Biochemist: The target is a bacterial cupin domain-containing protein.

Target sequence: MTTSTEGRTVTDSASDDGRPAVVLHASEITPRQRGGGARTIPLVSQQVGAKDFLNGITMFAPGSAIPEHIHNCDESVLILKGSAVAHIDGKQYPVSVGDNSFIPAGIQHFFHNTSETEELHIFWTYASTDATRTVIATGVTTRIDEEHGTNIA

Starting minibinder sequence: GDDDDEEEEEEEEEFEEYMSQMRRAARQGNDEEVERLIRALAARFRRKSAEGRPFSRAQEDDFANFAMYYRLSKRDGDFEAFDRLFLAQ

All structures and effects on binding discussed here are computed, not measured.

The first candidate carries A42M in the binder. How does it fare?

Structural biologist: It is predicted to be very harmful. A42, in the binder's second helix, only grazes target A137 and T138, and with methionine there is no reliable model of the complex. The longer side chain may lack room beside that target loop.

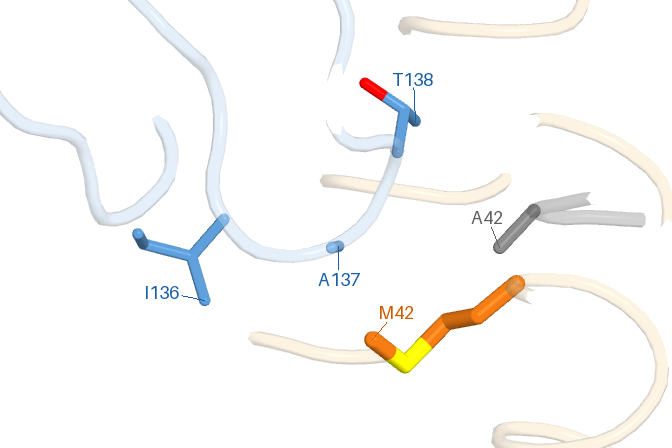
Binder A42M near target I136, A137 and T138, with the old side chain gray, the new one orange and target residues blue. In every panel, a dashed line is a polar contact in that particular model; some don't hold up in repeat predictions, and the text doesn't count them.

Biochemist: What about S49I, further along that helix?

Structural biologist: That scores below the running best, which is still the starting design. Binder S49 rests against target V140. Isoleucine might seem a natural partner for valine, but the candidate has no dependable docked position, perhaps because a branched side chain is too bulky here.

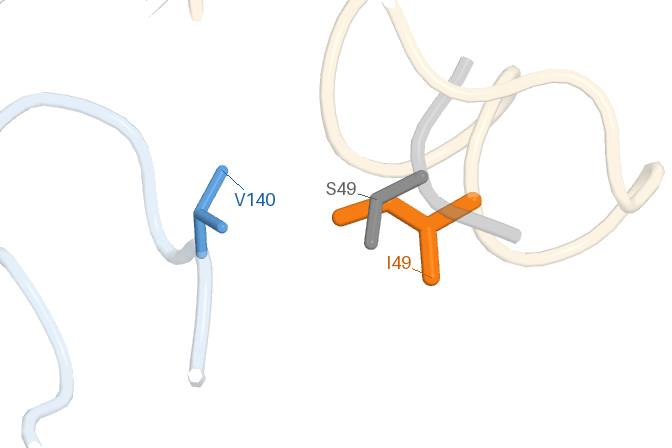
Binder S49I beside target V140.

Biochemist: What does F45K do?

Structural biologist: It is predicted to diminish binding sharply. Binder F45, also in helix 2, lies against target T138. Lysine trades a broad nonpolar ring for a flexible, charged chain, and no convincing complex emerges.

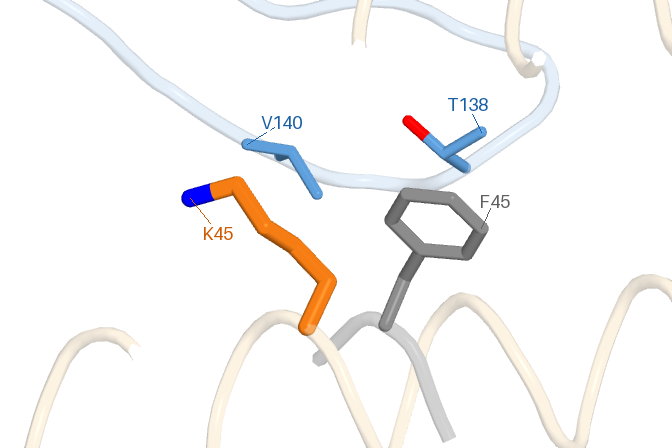
Binder F45K with target T138 and V140.

Biochemist: And F45T at the same position?

Structural biologist: This replacement is predicted to be harmful too, though less so than lysine. Again the binder cannot be placed reliably. Together, the results suggest that the ring covers target T138 in a way that neither a short polar side chain nor a long charged one can match.

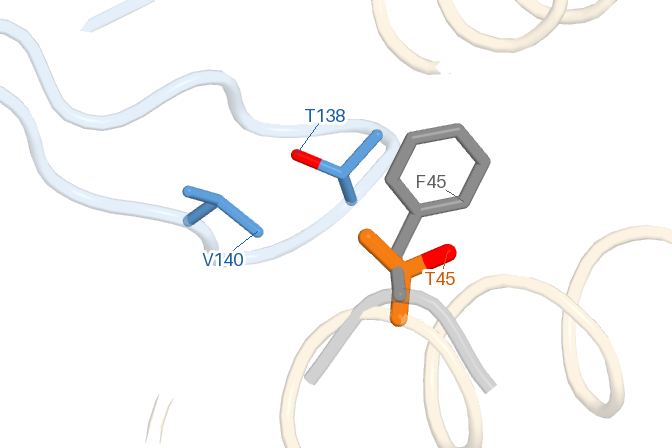
Binder F45T with target T138 and V140.

Biochemist: How about A64W, in the binder's third helix?

Structural biologist: It is predicted to destabilize the complex severely. The methyl group of binder A64 sits against the ring of target P67, whereas tryptophan leaves the binding arrangement unresolved. I suspect the helix lies too close to the target to admit an indole.

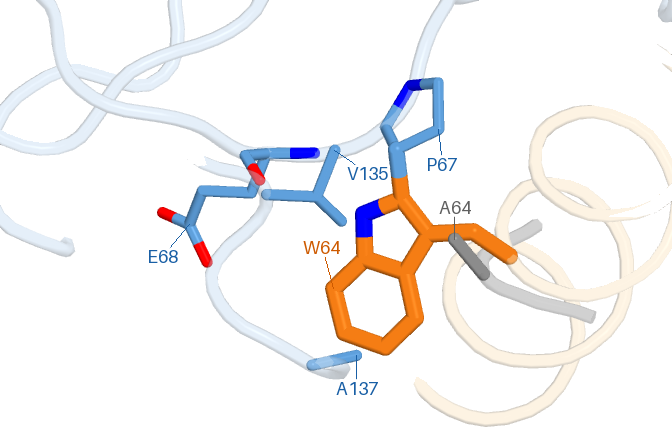
Binder A64W among target P67, E68, V135 and A137.

Biochemist: Back in helix 2, what happens with R46H?

Structural biologist: The candidate scores below the running best. Binder R46 hydrogen-bonds to the backbone of target T138 and lies along T138 and G139. Histidine only brushes those residues, probably because it lacks the reach to keep the bond.

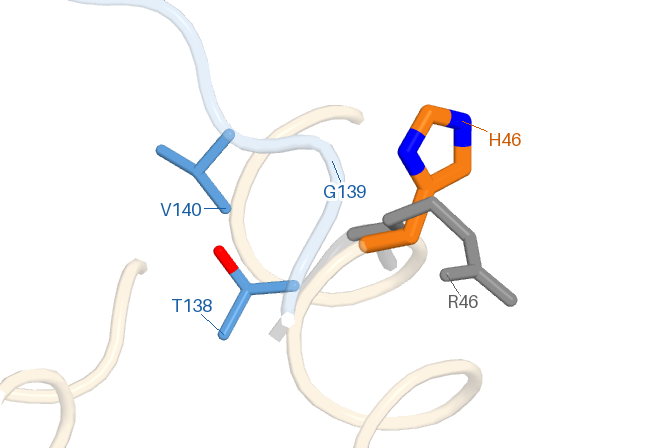
Binder R46H beside target T138, G139 and V140.

Biochemist: What about the pair R46L/A64F?

Structural biologist: Together they are predicted to be very harmful, and they yield no trustworthy complex. Leucine's side chain cannot supply arginine's hydrogen bond to target T138, and phenylalanine may crowd target P67. Both positions change at once, so I can't divide the blame.

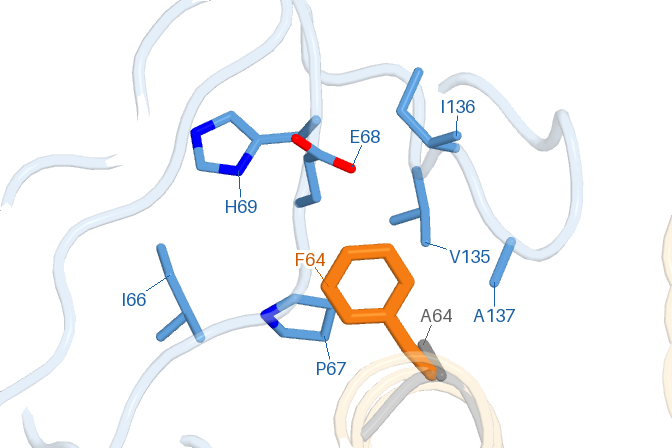
Binder A64F, laid onto the earlier design's pose, near target P67, E68, V135 and A137.

Biochemist: And A64R alone?

Structural biologist: It scores far below the running best, with no well-defined bound arrangement. Target E68 is nearby and could in principle pair with arginine, but the space that alanine occupies against target P67 seems too tight for so long a side chain.

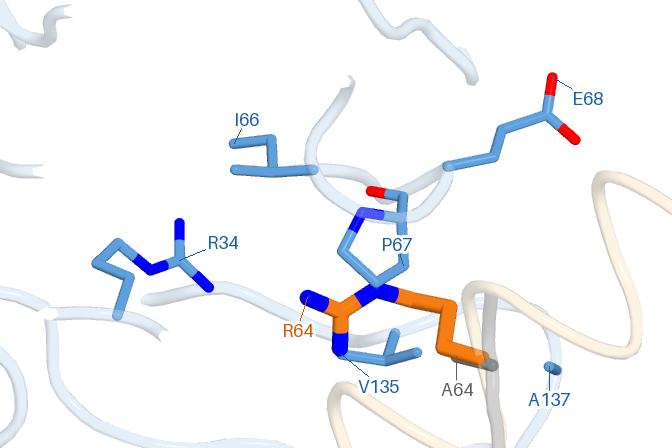
Binder A64R, laid onto the earlier design's pose, near target R34, P67, E68 and V135.

Biochemist: How does D61F/D83N fare?

Structural biologist: It is predicted to boost binding and becomes the running best, with both replacements carried forward. Binder D61, in helix 3, forms a salt bridge with target R34 and touches P67. Phenylalanine gives up the charge pair but nestles among target R34, I66, P67, R133 and V135, where a ring can suit both nonpolar residues and arginine side chains.

Binder D62 and N65 also gain hydrogen bonds to the backbone of target G36 and A65, respectively, and binder R57 no longer sits close to the like-charged target R34. Meanwhile, binder R46 loses touch with target G139, and binder F63 with target A137. Binder position 83, in helix 4, makes no lasting target contact in either form, so F61 is the likelier contributor, though this candidate doesn't isolate it.

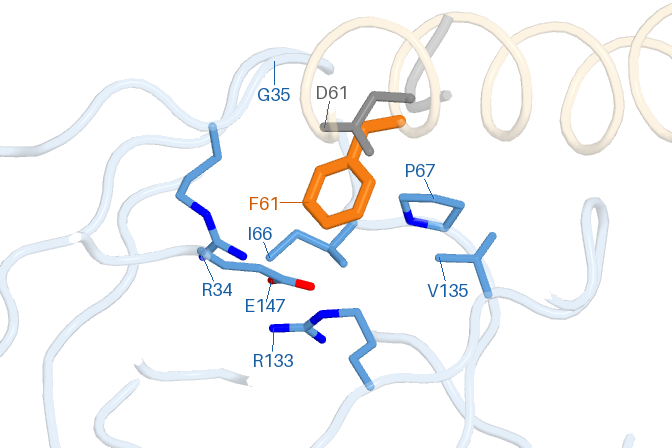
Binder D61F among target R34, I66, P67, R133 and V135.

Biochemist: On that background, what does N65Q do?

Structural biologist: It is predicted to diminish binding. Binder N65 bonds to the backbone of target A65 and leans on P67, while glutamine merely skims P67. The binder also shifts: its R46 and E60 lose packing against target T138, and E60 loses its hydrogen bond there. Binder A42, R46 and F63 pick up contacts with target T138, G139 and A137, respectively. The extra methylene apparently puts the amide out of register.

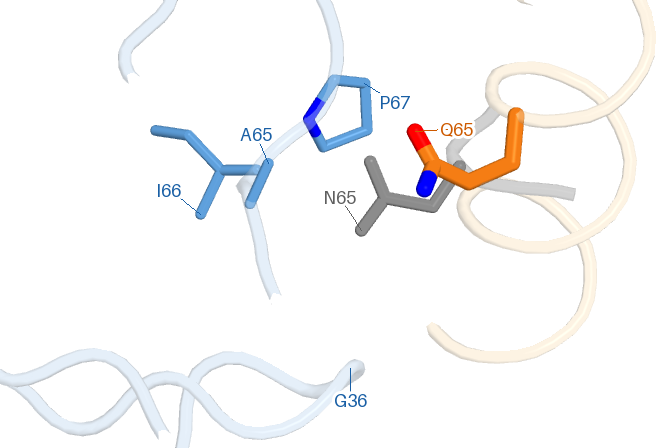
Binder N65Q near target G36, A65, I66 and P67.

Biochemist: What about A64I?

Structural biologist: Isoleucine is predicted to destabilize the complex greatly, leaving no credible docking. Aromatic, charged and branched replacements at binder position 64 have now all appeared in much poorer candidates. Their shared feature is greater size, which suggests that little more than a methyl fits against target P67.

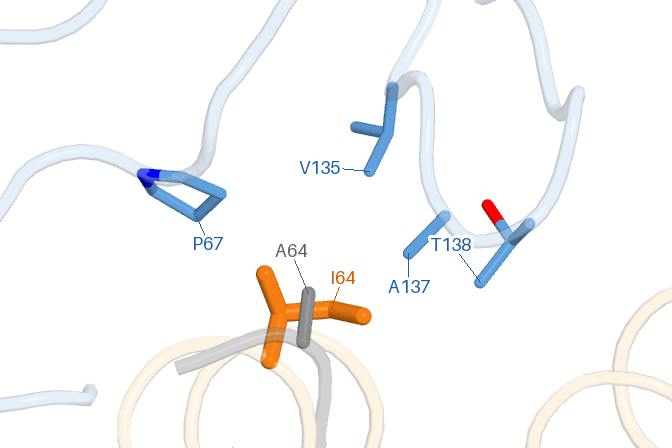
Binder A64I with target P67, V135, A137 and T138.

Biochemist: And F61L?

Structural biologist: That scores far below the running best, and the binder's placement becomes uncertain. Leucine is hydrophobic too, so greasiness alone seems insufficient. The patch around target R34, I66 and P67 probably favors the breadth and flat face of phenylalanine.

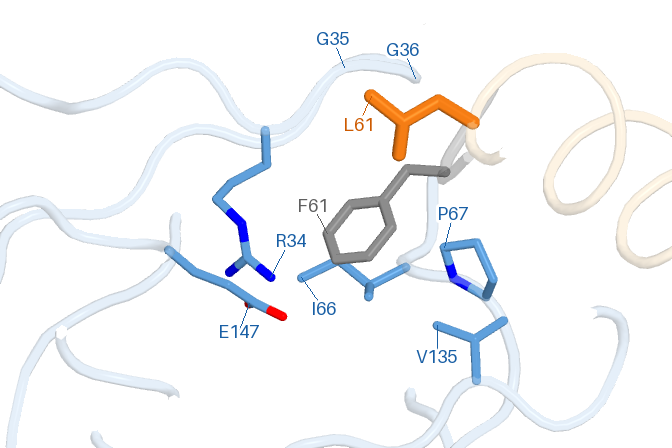
Binder F61L among target R34, G35, I66, P67 and V135.

Biochemist: What comes of reversing a charge with R57E?

Structural biologist: It is predicted to stabilize the complex, and it joins the running best. Binder R57, in helix 3, hydrogen-bonds to target T142 and to the backbone of R133 and V140, and forms a salt bridge with target E147. Glutamate instead makes salt bridges with target R34 and R133 and a hydrogen bond to N151. Binder F61 gains contact with target G35 while losing R133 and V135, and binder R46 stops packing against target T138. I infer that an acid suits this arginine-rich patch better, even though the original residue is well connected.

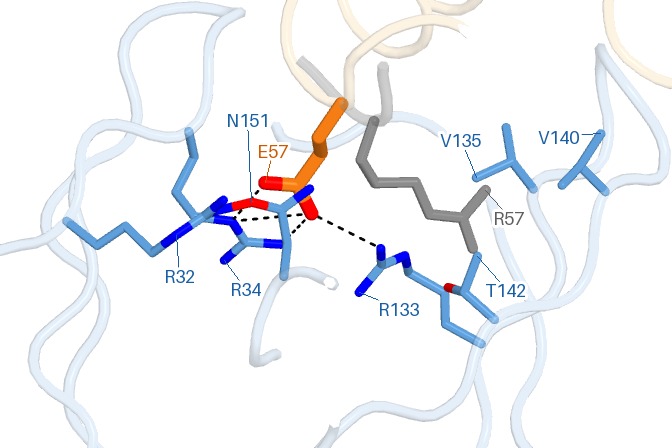
Binder R57E with target R34, R133, V140, T142 and N151.

Biochemist: How does F63V compare?

Structural biologist: It is predicted to be harmful. Binder F63 reaches from helix 3 to target T138, while valine keeps no consistent target contact, presumably being too short. Binder F61 also loses target R34. New contacts from binder A42 to target T138 and from binder R46 to target G139 apparently don't compensate.

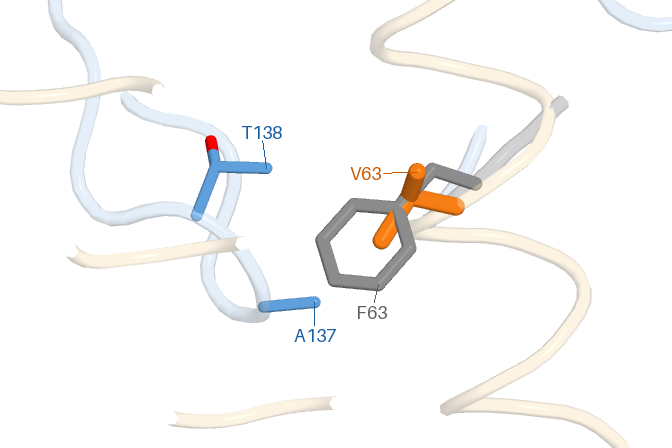
Binder F63V beside target A137 and T138.

Biochemist: What about removing a hydroxyl with Y69F?

Structural biologist: This is predicted to be helpful, and the candidate becomes the running best. Before the replacement, binder Y69 in helix 3 touches target H112 and hydrogen-bonds to it. Phenylalanine loses the bond but stays against H112 and adds target A65, while binder R46 regains its packing with target T138. The ring's fit seems to matter more than the hydroxyl, whose bond may not repay the cost of shedding water.

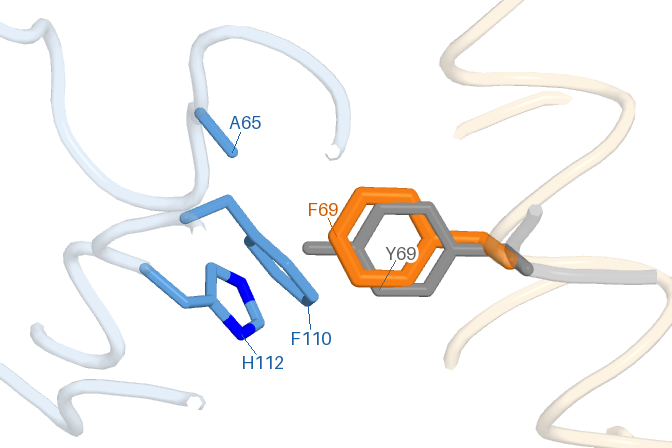
Binder Y69F near target A65, F110 and H112.

Biochemist: What does F45Q/E60Q do?

Structural biologist: The pair is predicted to diminish binding greatly. Binder Q45 keeps the contact with target T138 and adds V140. In helix 3, however, binder E60 lies against target V135 and T138 and hydrogen-bonds to T138, whereas Q60 only grazes V140. Binder E57 also loses its salt bridge to target R133, while binder L85 gains contact with target G63. Losing the glutamate's interactions is a plausible cause, but other polar replacements of binder F45 fare poorly alone, so either change could be responsible.

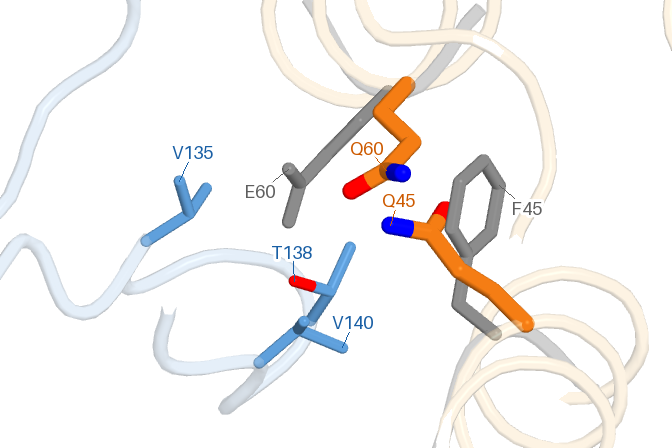
Binder F45Q/E60Q with target V135, T138 and V140.

Biochemist: And R24A, in the binder's first helix?

Structural biologist: It is predicted to be harmless, scoring about level with the running best, and is not carried forward. Neither arginine nor alanine engages the target in any sustained way, which fits a position outside the interface.

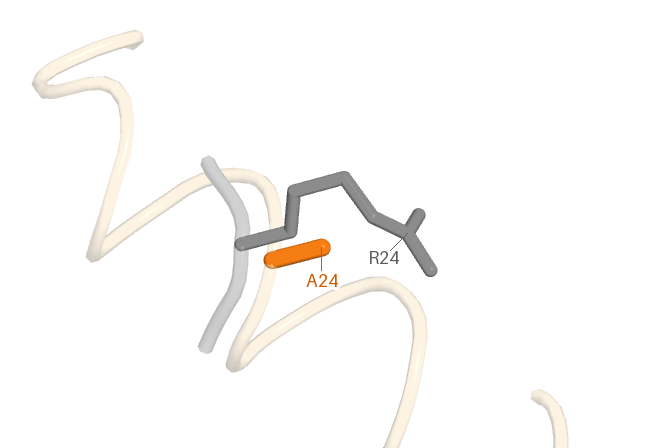
Binder R24A, with no target residue close enough to be drawn.

Biochemist: Which design is best overall?

Structural biologist: The one carrying R57E/D61F/Y69F/D83N. It scores far above the starting design, and its interface is predicted with confidence.

Final sequence: GDDDDEEEEEEEEEFEEYMSQMRRAARQGNDEEVERLIRALAARFRRKSAEGRPFSEAQEFDFANFAMFYRLSKRDGDFEAFNRLFLAQ

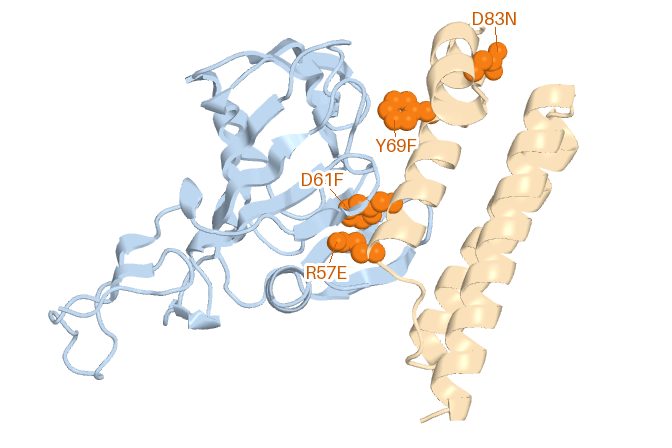
The whole final complex, with the target pale blue, the binder pale orange and side chains that differ from the start as orange spheres.

Biochemist: So what does this target want from a binder?

Structural biologist: The predictions favor an interface carried mainly by binder helix 3. They favor an acid at 57 facing target R34 and R133, and an aromatic ring at 61 over target R34, G35, I66 and P67. Further along, binder M68 covers target P67, E68 and F110, and phenylalanine at 69 meets target A65 and H112. Short polar side chains, binder D62 and N65, bond to the backbone of target G36 and A65.

Target T138 is the other focus. The favored design surrounds it with the rings of binder F45 and F63 and with hydrogen bonds from binder R46 and E60.

The predictions argue against adding bulk at binder A42, S49 and especially A64, and against replacing the rings at 45, 61 or 63 with the nonaromatic residues tried. They also disfavor shortening binder R46 or lengthening N65, whose bonds to the target backbone appear to depend on reach.